The starting design was a 67-residue minibinder set against a DUF937 domain-containing protein from Cyanophyceae.

Target sequence: MELTALLASFLTPFLPHLLKLGTPVAEEAGKTLGSKLGEGTWETAKQVWGKLSPKVAEKPLAQGALEALADNSQDNEAQEVWISQLTKMLAANSNLAEELQRLLDKDAKVVKQAVSVSQTVVGDRNIVIGNSSGFFNLTQSQVVR

Starting binder: MSDDDKREIRKEVRILIKIAKRRGLNKSEATIIVDKVIDDLADDGGDDDYVEELRDAFEAFLDELDK

Co-folded model of the target and the binder:
């Protein structure tokens, strides 16, 4: 699995908690999810996020894609945008890419296990009604209130 | 422009529109974000046709925020 795809797959389940890092609720939720995906995965996710987050904060499209993924981890369009942004980020920052590769290699068993578990959950692609069906989100708008 | 580029632009526009609506951004705030995205594309050596198409796709959305 390529570095970009591995990073995206590994981080996606943790995004709701990583984006709110620094709160006790996010820390507990991240640790709980991490224990379901494999021991040490939350700590590894925080280390990966610590290296990425300064660059993400500079890129509105990357930040927006991650927020959309945090709201819905099965948002394939947001995932594709995130992967595209991450690819550009790593191509422009070879030191960052090397640091992330070393981090993932150091914890490779933990990372691969977490990705495998996450892909089993995310693998239900039949719920997604094609990539152009924006109409389904109208009921999720603020129409109720 | 290739069909792949057009699909990429549509996804990017959709993401930014969703975030602008989720955060309740007004036109001024959304314009700042769009301008930053365009600057990033130019800094990365982005295709002028790609950048212009992205801007055009956002114009209708920005106008709706003004209402």
């Amino acid at each position: 699995m390529e570095l970009t795809a591995l990073l995206a797959s590994f981080l996606t389940p943790f995004l709701p908690h990583l984006l709110k890092l620094g709160t006790p609720v996010a820390e507990e939720a991240g640790k709980t999810l991490g224990s379901k995906l494999g021991e040490g995965t939350w700590e590894t996710a925080k280390q990966v996020w610590g290296k990425l987050s300064p660059k993400v904060a500079e890129k509105p499209l990357a930040q927006g894609a991650l927020e959309a993924l945090a709201d819905n981890s099965q948002d394939n369009e947001a995932q594709e945008v995130w992967i595209s942004q991450l690819t550009k980020m790593l191509a422009a920052n070879s030191n960052l890419a090397e640091e992330l590769q070393r981090l993932l290699d150091k914890d490779a068993k933990v990372v691969k296990q977490a990705v495998s578990v996450s892909q089993t959950v995310v693998g239900d692609r039949n719920i997604v009604i094609g990539n152009s069906s924006g109409f389904f989100n109208l009921t999720q708008s603020q129409v109720v209130r | 422009m290739s069909d792949d580029d057009k699909r990429e632009i549509r996804k990017e526009v959709r993401i930014l529109i969703k975030i602008a609506k989720r955060r309740g951004l007004n036109k001024s705030e959304a314009t700042i974000i769009v301008d930053k995205v365009i600057d990033d594309l130019a800094d990365d050596g982005g295709d002028d046709d790609y950048v212009e198409e992205l801007r055009d796709a956002f114009e209708a959305f920005l106008d709706e925020l003004d209402k």

Every structure and binding effect described here was predicted by computation, not measured.

The binder engaged the target with two helices. On helix 1, E12, I15, L16 and I19 covered a nonpolar target patch made of L61, G64, A65, A78 and V81. Around them, the binder's K11, R14, K18, R22 and R23 formed salt bridges with an acidic rim: the target's E80, E77, D75, D71 and E67. Helix 2 laid I33, K36 and V37 against target P60 and paired D40 with target K59. Each step was compared with the incumbent, the best design up to that point.

## Step 1: R14K

R14K on helix 1 was predicted to be neutral. Lysine kept arginine's packing and salt bridge with target E77, suggesting that either cation could serve.

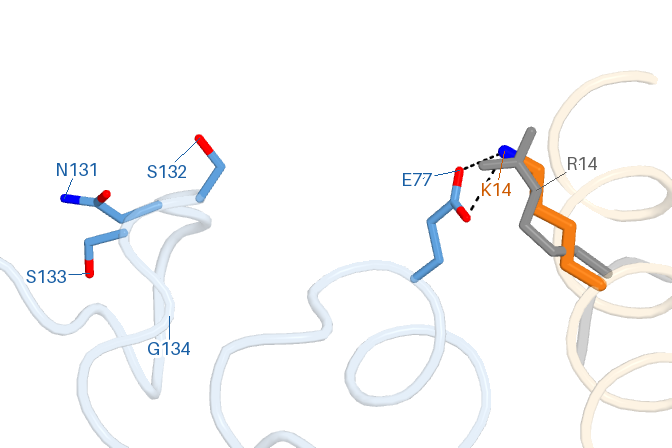
R14K beside target E77, with the old side chain gray, the new one orange and target residues blue. In every panel, a dashed line is a polar contact in that particular model; the text counts only contacts that most of the models share.

## Step 2: E8L

E8L on helix 1 ranked about level with the incumbent. The glutamate had only grazed target S84, whereas leucine rested against target V81. This added nonpolar contact brought no evident advantage.

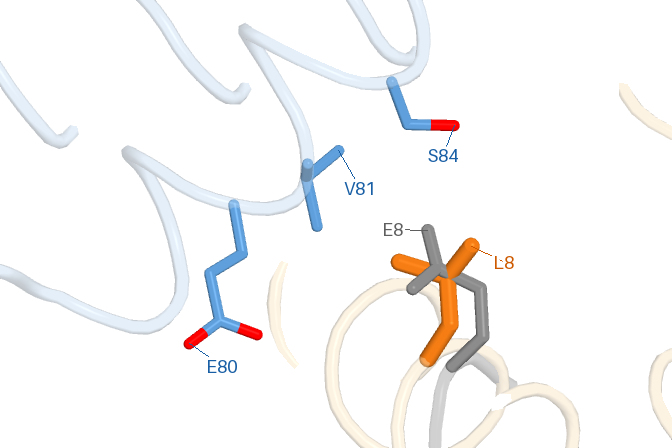
E8L with target E80, V81 and S84.

## Step 3: R10P and R22I

Together, R10P and R22I on helix 1 left the ranking essentially unchanged. Position 10 had no lasting target contact before or after, and I22 gave up the salt bridges to target E67 and D71. Packing shifted elsewhere, but the contacts did not explain why these losses and a helical proline were tolerated.

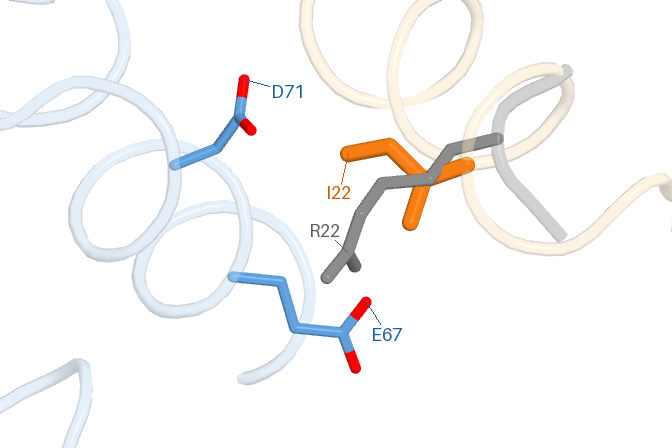
R22I with target E67 and D71.

## Step 4: K11E and R22Y

The calculation strongly disfavored K11E with R22Y, and gave no reliable placement for the binder. Both original residues had formed salt bridges with the acidic rim. A glutamate facing target E77 and E80 might be repelled, though neither substitution was tested alone.

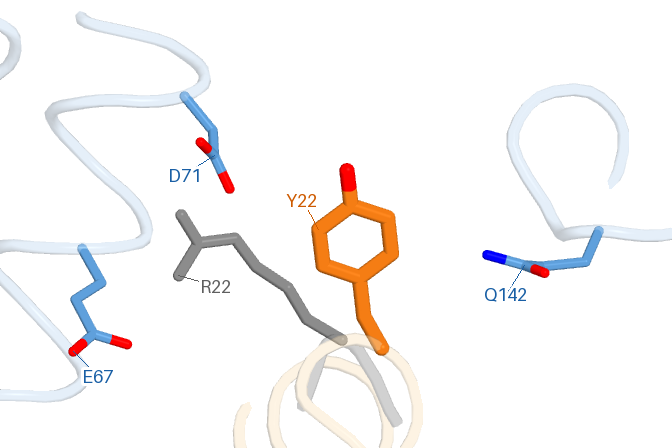
R22Y laid onto the earlier design's pose, near target E67 and D71.

## Step 5: R14N and I33K

R14N combined with I33K ranked far lower, and its binding mode was uncertain. R14 had paired with target E77, and I33 had lain against target P60. Losing the charge pair, placing a charge beside the nonpolar proline, or both could have been responsible.

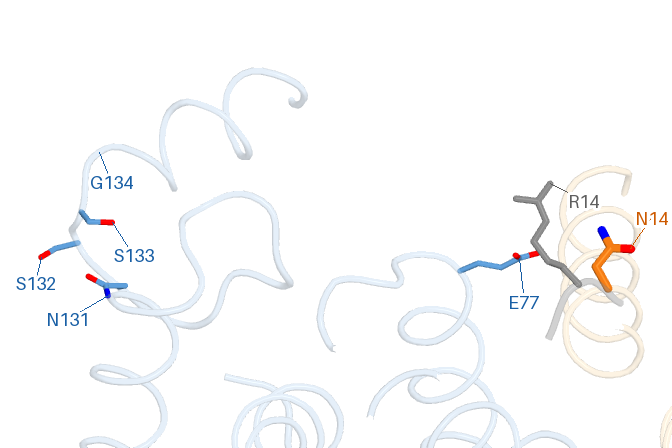
R14N near target E77.

## Step 6: I33P and K36Q

I33P and K36Q on helix 2 were jointly predicted to impair binding. Both positions still touched target P60, and Q36 added a hydrogen bond to the backbone of target E58. However, binder K11 and D40 lost packing against target E80 and K59, respectively. Proline may have strained the helix, but its effect was not isolated.

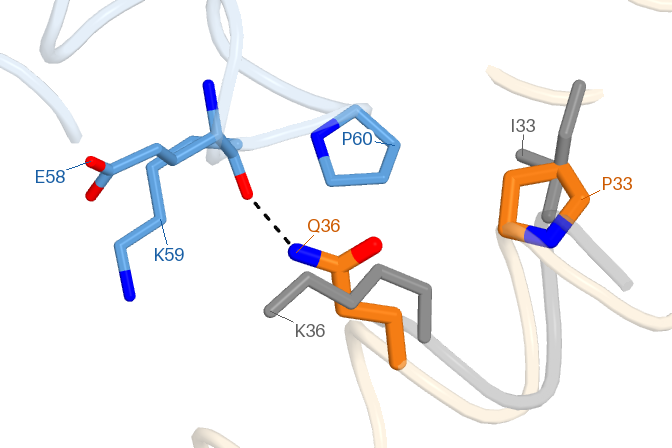
I33P and K36Q with target E58, K59 and P60.

## Step 7: G46Y

G46Y, in a binder loop, was predicted to improve binding and became the incumbent. Glycine had made no steady contact, while tyrosine packed against target K88 and hydrogen-bonded to it. Tyrosine can offer a ring to lysine's aliphatic stem and a hydroxyl to its polar groups, so the gain plausibly came from extending the interface.

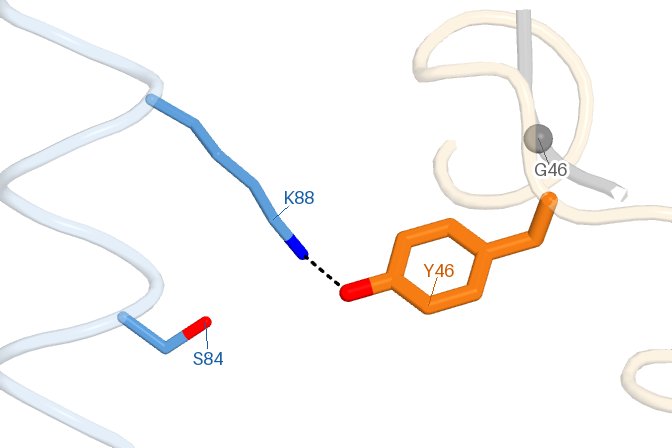
G46Y with target S84 and K88.

## Step 8: I33V

I33V made no appreciable difference to the ranking. In this incumbent, I33 only brushed target P60, as did the smaller valine, so there was apparently little packing to lose.

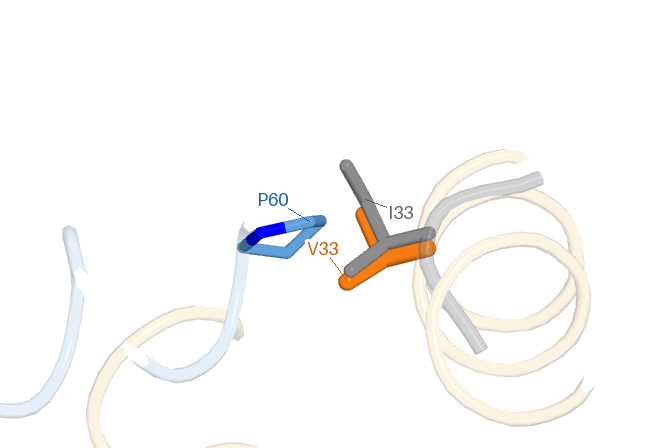
I33V beside target P60.

## Step 9: L16Y

L16Y was predicted to be strongly deleterious. The leucine had sat against target L61 in the middle of the interface, and with tyrosine no dependable pose emerged. A larger ring with a polar tip probably did not fit this close nonpolar contact.

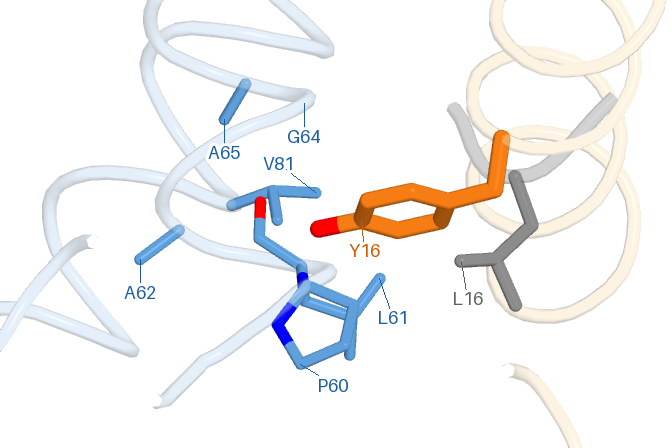
L16Y laid onto the earlier design's pose, near target P60, L61 and G64.

## Step 10: E8K

E8K ranked lower than the incumbent. Glutamate's marginal touch on target S84 gave way to no stable contact, which hardly explained the result. Since leucine had been tolerated, the added positive charge, close to the binder's own R7 and K11, was a likelier cause than the missing acid.

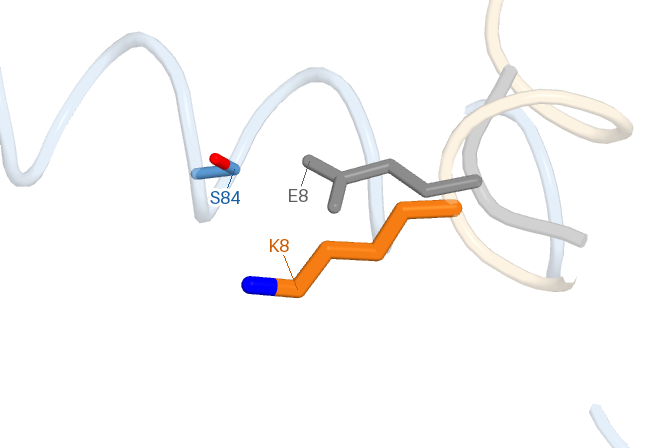
E8K near target S84.

## Step 11: R14N and I19R

The calculation favored R14N with I19R, and both were carried forward. N14 replaced salt bridges to target D75 and E77 with a hydrogen bond to E77. Where I19 had touched only target G64, R19 also packed against Q63, hydrogen-bonded to Q63 and the P60 backbone, and formed a salt bridge with E67. Arginine's long stem and charged tip seemed suited to this border between patch and rim, although the gain belonged to the pair. R14N, also present in step 5, was evidently not always prohibitive.

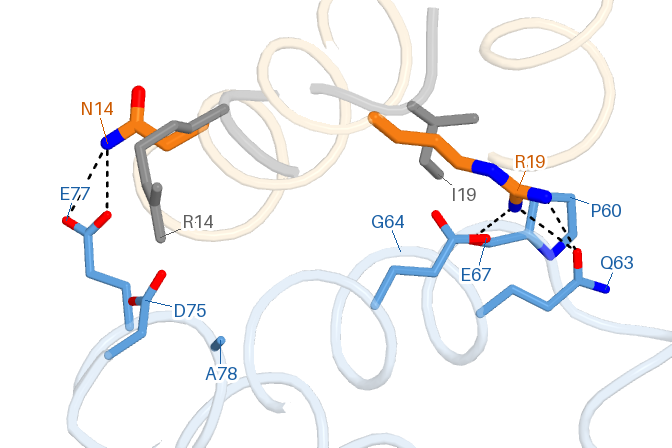
I19R and R14N with target P60, Q63, G64, E67, D75 and E77.

## Step 12: R7H

The predicted effect of R7H was neutral. Neither side chain at this helix 1 position engaged the target consistently.

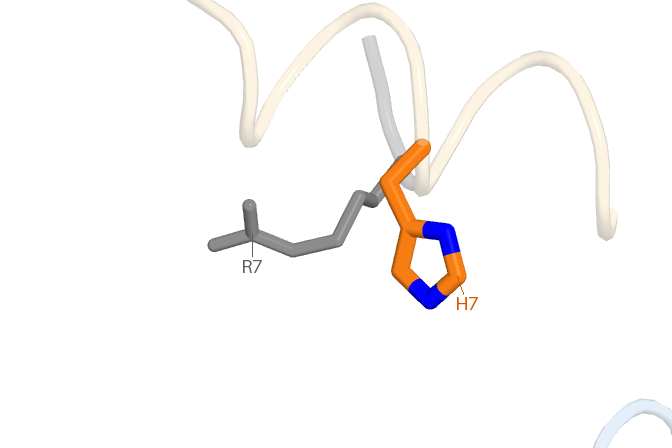
R7H, with no target residue close enough to draw.

## Step 13: D40S

D40S on helix 2 was disfavored by the calculation. Serine touched target P60 but surrendered the salt bridge to target K59. Binder D44 picked up that lysine, apparently without compensating, and binder R19 and R22 each lost some packing.

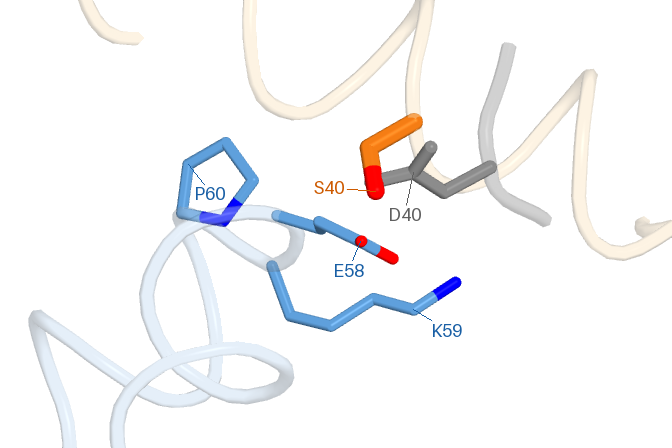
D40S with target E58, K59 and P60.

## Step 14: E12V

E12V on helix 1 was predicted to impair binding severely. Both residues lay against target L61, so the contacts offered no explanation. Valine's branched shape and lower helix propensity were possible causes. Greater hydrophobicity beside a nonpolar patch was no guarantee of improvement.

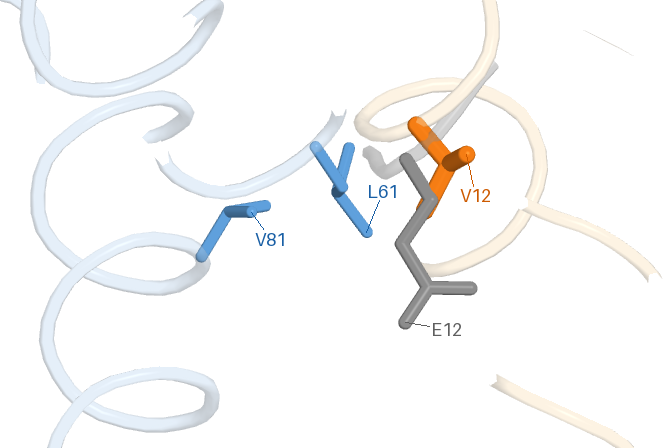
E12V with target L61 and V81.

## Step 15: R22W

With R22W, the design ranked lower. Tryptophan stayed against target E67 but lost the salt bridges to E67 and D71. Isoleucine had shed those bridges without a net penalty in step 3, so aromatic bulk or the changed background may also have mattered.

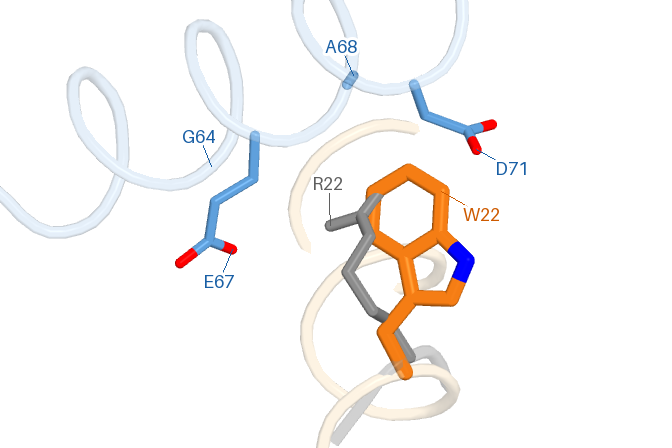
R22W with target G64, E67, A68 and D71.

## Step 16: R23H

R23H on helix 1 was predicted to be beneficial and joined the incumbent. A salt bridge to target E67 became a hydrogen bond with packing. Elsewhere, binder I33 gained contact with target P60, while R19 lost its bond to that residue's backbone. With R19 already supplying a countercharge to E67, a compact polar ring may have fitted better than another arginine.

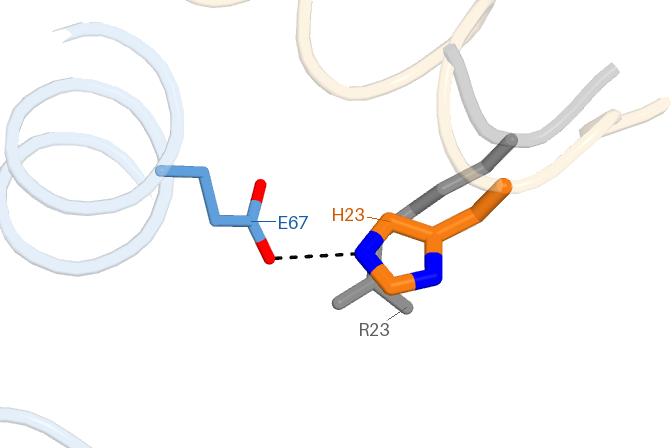
R23H beside target E67.

## Step 17: K11L and D40S

Pairing K11L with D40S sent the design far lower in the ranking. L11 preserved packing against target E77 and E80 but lost the E80 salt bridge, and S40 scarcely reached target K59. Binder D44 also lost its bridge to target K88, although binder R7 gained one to E80. D40S had been deleterious alone on the previous incumbent, and losing further charge pairs may have compounded its cost.

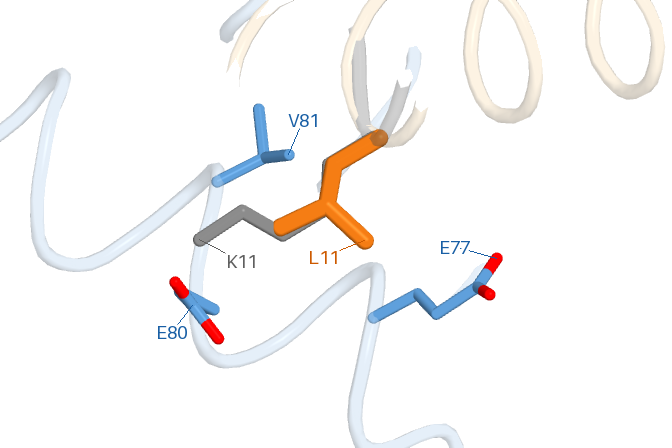
K11L with target E77, E80 and V81, the old binder laid onto the new pose.

## Step 18: E8M

E8M ranked about the same as the incumbent. Glutamate had held no steady contact, and methionine merely skimmed target E80, V81 and S84. As with leucine, a nonpolar side chain here seemed to add little.

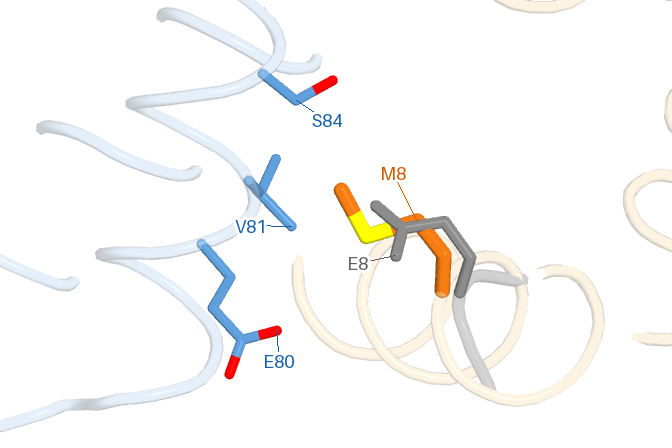
E8M with target E80, V81 and S84.

## The resulting design

The best design carried R14N, I19R, R23H and G46Y. It ranked far higher than the start, with a confidently predicted interface.

Final binder: MSDDDKREIRKEVNILIKRAKRHGLNKSEATIIVDKVIDDLADDGYDDDYVEELRDAFEAFLDELDK

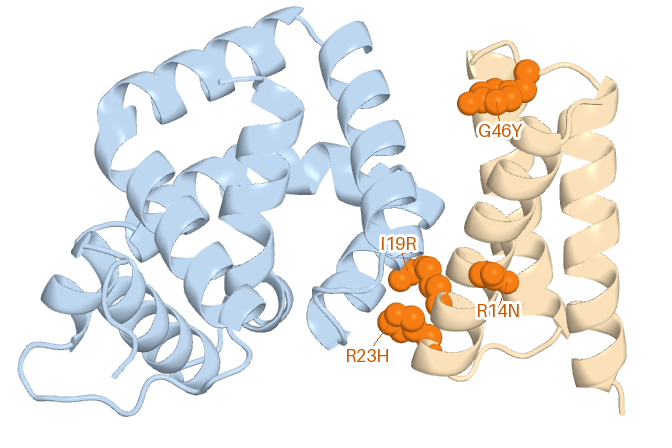
The final complex, with the target pale blue, the binder pale orange and side chains that differ from the start as orange spheres.

## What the target wanted

The predictions favored an aliphatic center, with binder I15, L16 and V37 covering target L61 and its neighbors, and I33 and K36 resting on P60. Around it they favored complementary charges: binder K11, K18, R19 and R22 facing target E80, D75, E67 and D71, and binder D40 and D44 facing target K59 and K88. Several of these roles rested on modelled contacts alone. Hydrogen-bonding side chains completed the edges, with N14 at target E77, H23 at E67 and the aromatic Y46 at K88.

The substitutions to avoid were bulky aromatics at binder positions 16 and 22, valine at 12, lysine at 8 and serine in place of the acid at 40. Removing the cation at 11, or placing lysine or proline at 33, was also disfavored, though tested only in pairs. Overall, the calculation preferred an intact nonpolar center bordered by side chains that could both pack and hydrogen-bond.